# Design review: a nanobody against a DksA/TraR zinc finger protein

Target, a zinc finger DksA/TraR C4-type domain-containing protein: MHHQKRLNDEIAQIKLKILTMLSKSAYPTHQHLIQILDNTANNEWLDCAAEKLGPEYAFLISRMTKLEAAVSQIEIGQYGYCCDCEEKIPAKSLELDPATQRCTKCAQ

Starting nanobody (VHH): EVQLLESGGGEVQPGGSLRLSCAASGFTPSSYSMMWYRQAPGKQREWVSTILKKGTAIYAESVKGRFTISRDNAKNTLYLQMSSLRAEDTAVYYCAAWIINSRTEEGSFYWGQGTLVTVKP

Predicted structure:
Amino acid sequence: MHHQKRLNDEIAQIKLKILTMLSKSAYPTHQHLIQILDNTANNEWLDCAAEKLGPEYAFLISRMTKLEAAVSQIEIGQYGYCCDCEEKIPAKSLELDPATQRCTKCAQ
Amino acid sequence: EVQLLESGGGEVQPGGSLRLSCAASGFTPSSYSMMWYRQAPGKQREWVSTILKKGTAIYAESVKGRFTISRDNAKNTLYLQMSSLRAEDTAVYYCAAWIINSRTEEGSFYWGQGTLVTVKP
């Protein structure tokens, strides 16, 4: 509940940041990409962006991928459990980063 | 083709027990999380329980201590043992799997058709 809102808010912020970066570009192809992304369905948006955007966006795409994976974990009742060992992820780790998918031990 | 087929629903008295089964085919059940959901008439579908790949069981608070999820990997069958049933447990129960498509890296839900559980007063 608390973490789901945090995840969704950051996803929205990343999308806005990507579109803002594209809007400030001098390249006409980047202005066309804005139109493409605006007409892309939410469930396809990340894949489309990852396919079409250059390496300067790689960090944002990687972060958004992690965030959307965490949202999916909430939907299946698995959120907060380490994806490798299935032990509970420490609450402090989730407060620092709500997209955390591994416990401290498995994160090595 | 992924298929999930529930069975074991029926009528039961309050305090009674039922065991639901879900026969799975078209994927390797031990490779994915599998779940039970339920939907009472006029209500949103609600998550009941999840069994993780290594067998860790997780429950909604409303069923904890009364329901047990399990999986028999040799039979590709998911189970829900329900005990101490109450009127509010009346619902259509759905088996589900969350399967990641290796080609697109997207996860998708696959659902059974459901089995009705009725707890009569």

The site combined a helical stretch of the target, including Ala69, Ser72, Gln73 and Ile76, with loop residues from Gly77 to Glu86. The binder's CDR1, CDR3 and framework gathered around target Ile76, while CDR2 lay against the loop. Numbering is sequential along each chain and follows no antibody scheme.

All structures, and all verdicts on whether binding rose, fell or held, were computed rather than measured. Each round made replacements in the parent, the best design up to that point.

## Round 1: F109Y

Binder Phe109, in CDR3, rested against target Ile76. With F109Y, the binder likely ranked far below the parent, which was kept. The variant could not be placed reliably on the target. Tyrosine adds only a hydroxyl, so the site may lack room or a partner for that polar group.

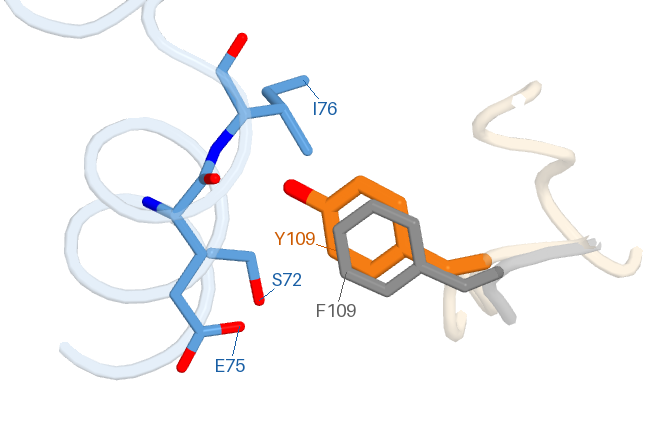
F109Y laid onto the parent's pose, with the old side chain gray, the new one orange, and target Ser72, Glu75 and Ile76 blue. Dashes in these pictures mark polar contacts in a single prediction; the text counts only contacts that most of the models share.

## Round 2: T50V+T56A

In CDR2, Thr50 hydrogen-bonded to the backbone of target Ile76, and Thr56 met target Glu86 through hydrogen bonds and packing. The predicted effect of T50V+T56A was a large reduction in binding, and the pair was dropped. No dependable pose emerged. Both replacements removed a bonding hydroxyl, a plausible cost that could not be assigned to either alone.

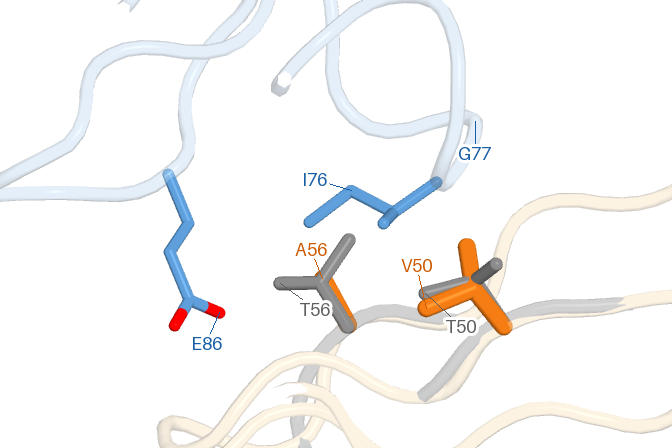
T50V+T56A laid onto the parent's pose, with target Ile76, Gly77 and Glu86.

## Round 3: L52V

Leu52 of CDR2 nestled among target Gln78, Tyr81 and Glu86. Relative to the parent, L52V was predicted to bind far worse and was set aside. Its placement was uncertain, but the shorter valine probably could not span the surface that leucine covered.

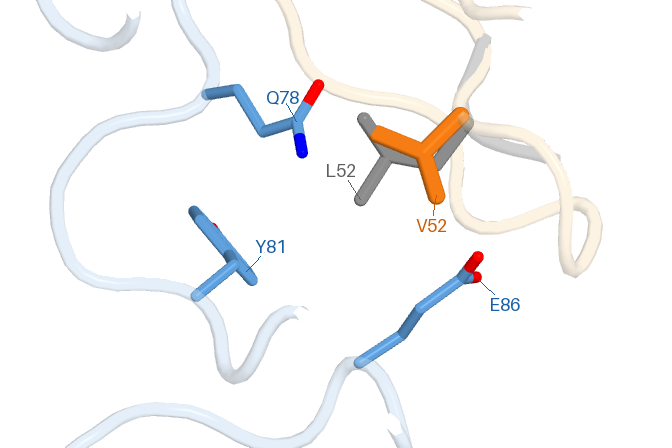
L52V laid onto the parent's pose, with target Gln78, Tyr81 and Glu86.

## Round 4: S33D

Ser33 of CDR1 formed a hydrogen bond with target Gln78. Carrying S33D, the binder was expected to hold the target far more loosely, so serine stayed. The model settled on no convincing complex. A larger, charged side chain may have been hard to bury here.

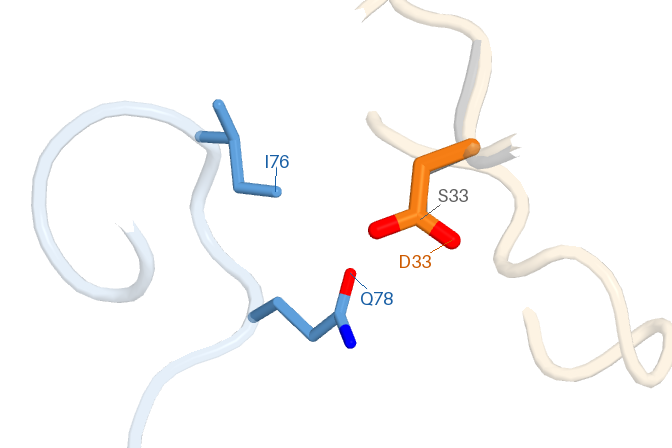
S33D laid onto the parent's pose, with target Ile76 and Gln78.

## Round 5: F109T

This replacement exchanged the binder's ring against target Ile76 for a small polar side chain. Predicted affinity decreased, and the parent stood. Thr109 made no lasting contact. Binder Trp98 gained packing against target Gln73 and Gln78, and binder Ile100 against target Cys83, while binder Thr56 lost part of its contact with target Glu86. Together with F109Y, this suggested that the position suits a large, wholly nonpolar group.

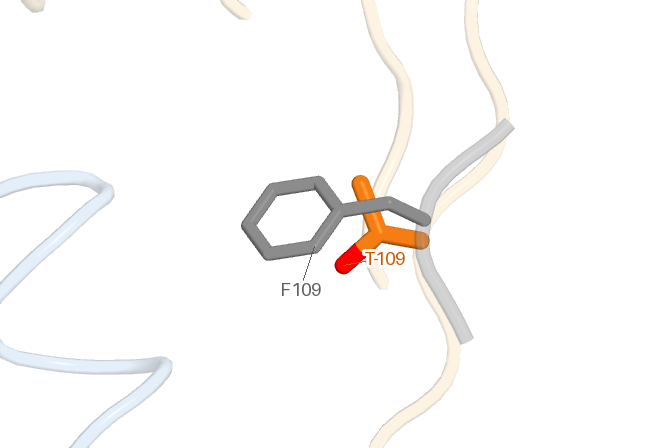
F109T, with the parent laid onto the variant's pose.

## Round 6: G107V

Gly107 of CDR3 had no persistent contact with the target. With G107V, the binder likely ranked above the parent, and it became the new parent. Val107 packed against target Ala69, probably covering a nonpolar patch that glycine had left open. Binder Trp98 gained a hydrogen bond to target Ser72 and packing against Gln73, and binder Ile100 reached target Cys83. The gain came despite binder Thr56 losing its contacts with target Glu86.

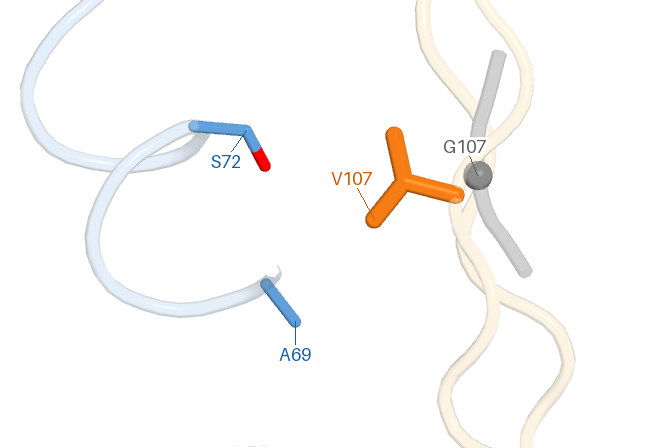
G107V, with the parent laid onto the variant's pose, beside target Ala69 and Ser72.

## Round 7: M35L

Met35 of CDR1 lay against target Ile76. The computed effect of M35L on binding was an improvement, and it was carried forward. Leu35 touched the same isoleucine. Binder Ile58 added packing against target Gly77 and Gln78, while binder Ile100 left target Cys83. The branched, less flexible leucine may have fitted the hydrophobic contact more snugly.

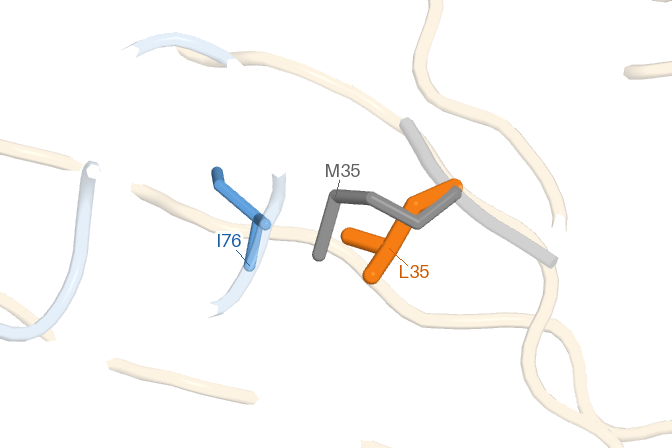
M35L beside target Ile76.

## Round 8: K53P

Lys53 of CDR2 leaned on target Glu86 and made a backbone hydrogen bond to it. Relative to the parent, K53P was predicted to bind about the same and was not adopted. Pro53, which has no backbone NH to donate, only grazed that glutamate. Binder Thr56 regained packing and a backbone hydrogen bond there, perhaps offsetting the loss.

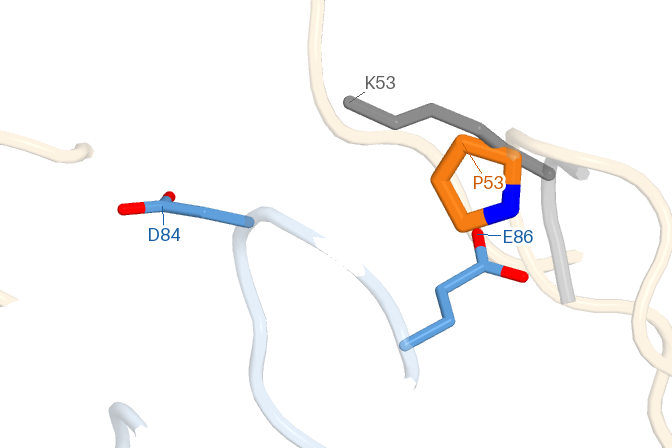
K53P beside target Asp84 and Glu86.

## Round 9: K54R

Lys54 of CDR2 hydrogen-bonded to the backbone of target Cys85 and engaged Glu86 through packing and its own backbone. With K54R, the modelled binder held the target much as the parent did, so lysine remained. Arg54 kept the contacts with target Glu86, packed against Cys85 and bonded to the backbone of Asp84. One long, positive side chain apparently stood in for another.

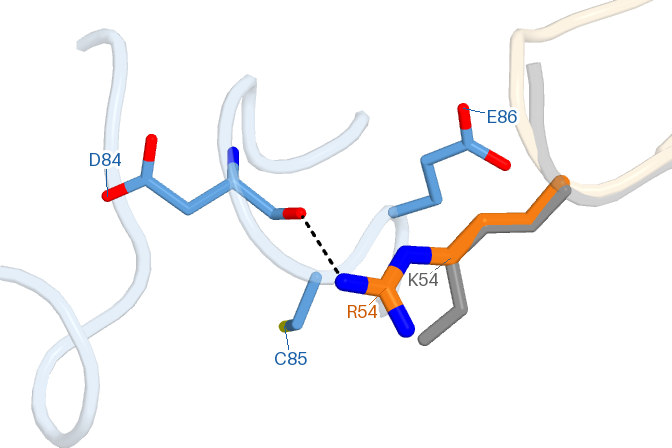
K54R beside target Asp84, Cys85 and Glu86.

## Round 10: L35M+T104Y

Binder Leu35 sat against target Ile76, while Thr104 of CDR3 only brushed target Thr65. For L35M+T104Y, predicted affinity decreased sharply, and the parent was retained. Met35 and Tyr104 made the same contacts as their predecessors, and binder Ile58 lost target Gln78. Undoing M35L probably contributed, but T104Y was never tried alone, and the contacts did not explain so large a drop.

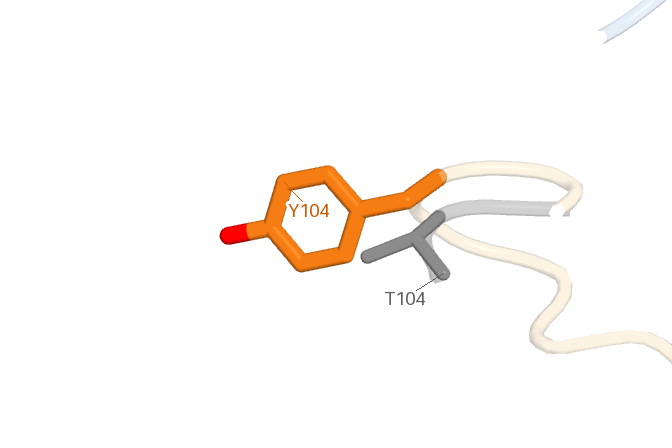
Close-up of T104Y.

## Round 11: K54H

Binder Lys54 still linked the backbone of target Cys85 with Glu86. With K54H, the binder likely ranked far below the parent and was discarded. No trustworthy pose was found. Histidine is shorter than lysine or arginine and mostly uncharged, so reach, positive charge or both may matter beside this acidic loop.

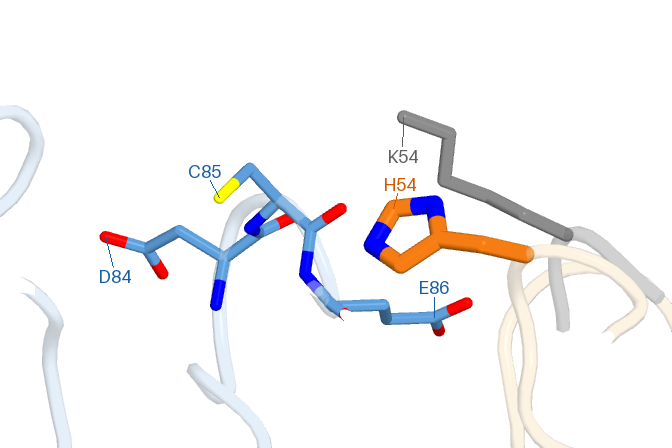
K54H laid onto the parent's pose, with target Asp84, Cys85 and Glu86.

## Round 12: P29F+K53P

Pro29 of CDR1 had no stable target contact, while binder Lys53 packed against target Glu86 and bonded to it through its backbone. The predicted effect of P29F+K53P was an improvement in binding, and both replacements entered the parent. Phe29 also lacked a steady contact, and Pro53 only skimmed target Glu86. Binder Lys54 gained a hydrogen bond to the backbone of target Asp84, binder Thr56 gained a backbone bond to target Glu86, and binder Trp98 lost target Gln78. Since K53P alone had been neutral on the same parent, Phe29 probably mattered, by itself or with Pro53, perhaps through loop shape.

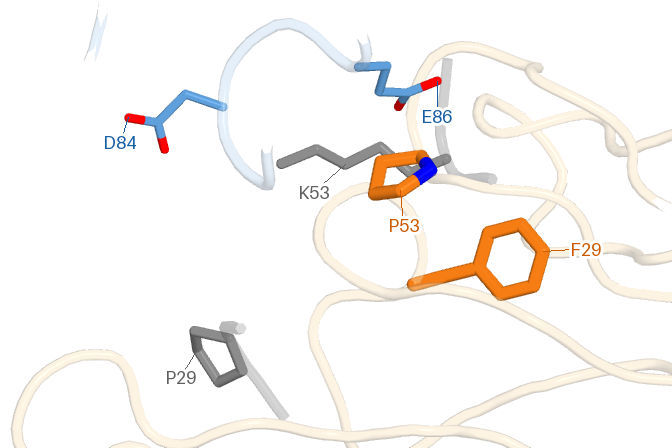
P29F+K53P, with target Asp84 and Glu86.

## Round 13: T50W+E106Q

Binder Thr50 touched target Ile76 and hydrogen-bonded to its backbone, while Glu106 of CDR3 sat near the like charge of target Asp47. Relative to the parent, T50W+E106Q was predicted to bind far worse and was not kept. The variant found no reliable position. Tryptophan may have crowded the interface, masking any relief of charge repulsion, but the two effects were not separated.

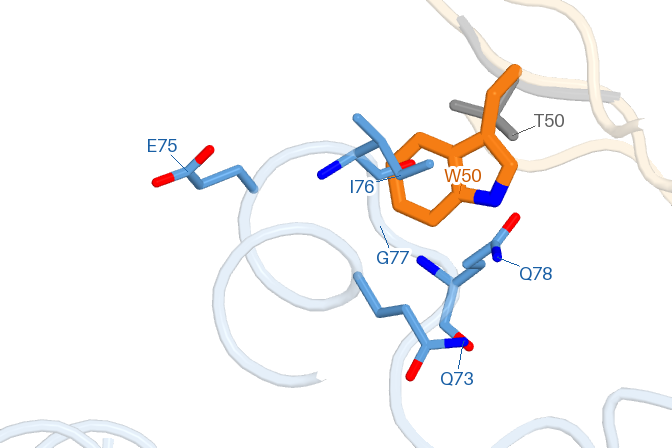
T50W laid onto the parent's pose, with target Gln73, Glu75, Ile76, Gly77 and Gln78.

## Round 14: T56Y

Binder Thr56 now lay against target Tyr81 and hydrogen-bonded to Glu86 through both side chain and backbone. Bearing T56Y, the binder was expected to hold the target more loosely, so threonine stayed. Tyr56 packed against and hydrogen-bonded to target Tyr81 but left Glu86, and binder Glu105 gained a salt bridge with target Arg102. Binder Leu52 lost target Tyr81, while binder Trp47 and Lys54 lost bonds to the backbones of target Ile76 and Asp84, respectively. The bulky ring probably won its contacts at its neighbours' expense.

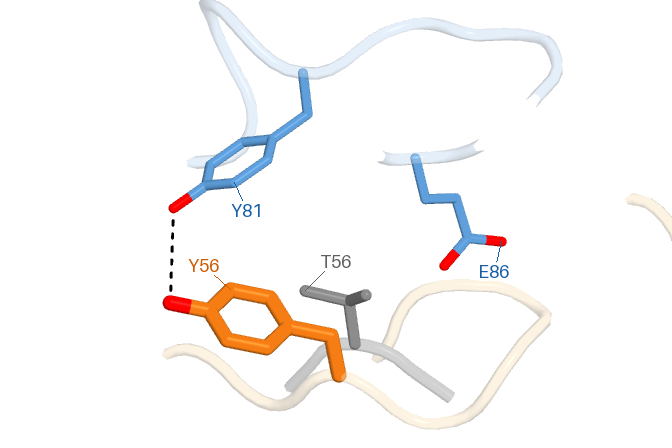
T56Y beside target Tyr81 and Glu86.

## Round 15: S33P+K54R

Binder Ser33 hydrogen-bonded to target Gln78, and binder Lys54 engaged target Glu86 and the backbone of Asp84. For S33P+K54R, computed affinity decreased, leaving the parent unchanged. Pro33 traded the hydrogen bond for packing against target Ile76, and Arg54 touched target Cys85 and Glu86 without bonding to Asp84. Binder Trp98 added packing against target Ser72, but binder Trp47 and Ile58 lost contacts along target Ile76 to Gln78. K54R had been neutral on an earlier parent, making S33P the likelier cause; like S33D, it removed the serine hydroxyl.

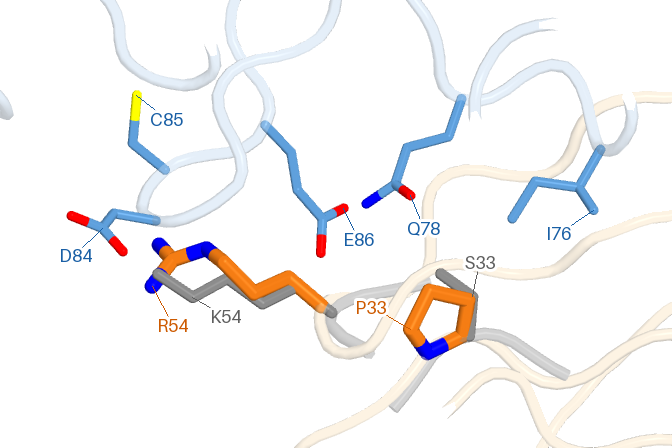
S33P+K54R, with target Ile76, Gln78, Asp84, Cys85 and Glu86.

## Round 16: G55Y

Gly55 of CDR2 made only glancing contact with target Glu86. With G55Y, the binder likely ranked alongside the parent, which was kept. Tyr55 engaged the glutamate no more than glycine had, suggesting that the ring faced solvent.

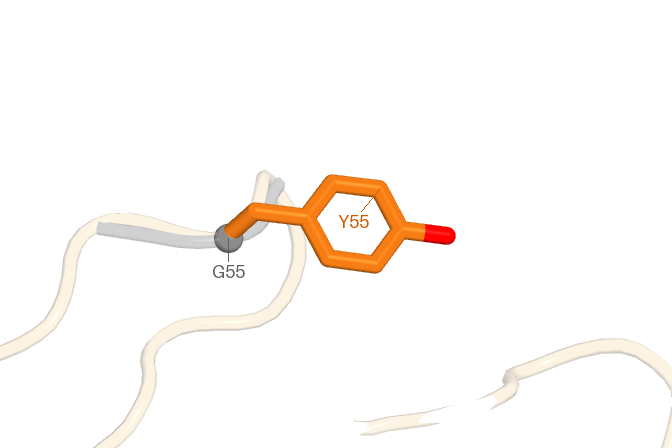
Close-up of G55Y.

## The final design and what the target wants

The best design was that of round 12, carrying P29F+M35L+K53P+G107V. It was predicted to bind far better than the start, and its interface was modelled with confidence.

Final sequence: EVQLLESGGGEVQPGGSLRLSCAASGFTFSSYSMLWYRQAPGKQREWVSTILPKGTAIYAESVKGRFTISRDNAKNTLYLQMSSLRAEDTAVYYCAAWIINSRTEEVSFYWGQGTLVTVKP

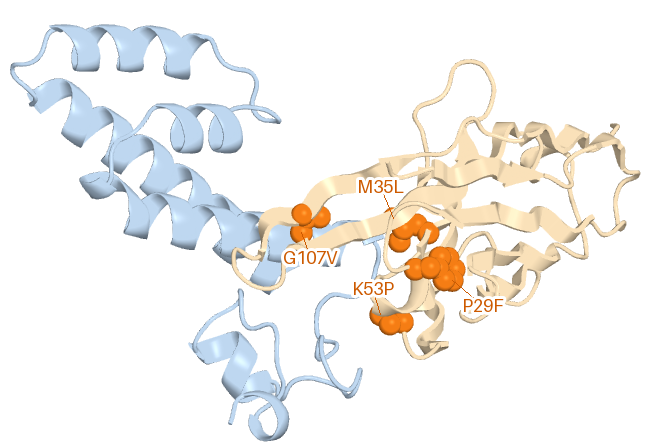
The final complex, with the target pale blue, the binder pale orange and side chains that differ from the start as orange spheres.

On the helix, the predictions favored a largely nonpolar cradle around target Ile76, built from binder Leu35, Trp47, Trp98 and Phe109, with binder Val107 extending the cover to target Ala69. Leucine was preferred to methionine at binder position 35, and phenylalanine to tyrosine or threonine at 109. Small hydroxyl side chains, binder Ser33 and Thr50, supplied hydrogen bonds to target Gln78 and the Ile76 backbone, although Thr50 was only ever replaced alongside another residue.

On the loop, they favored binder Leu52 and Ile58 against target Gln78 and Tyr81, a long positive side chain at binder position 54 beside target Asp84 to Glu86, and a compact threonine at binder position 56. Binder positions 53 and 55 tolerated proline and tyrosine, respectively, and binder Phe29 seemed to help indirectly. Within the binder, the predictions argued against aspartate and probably proline at 33, a shorter side chain at 52, histidine at 54, a bulky ring at 56 and added polarity at 109.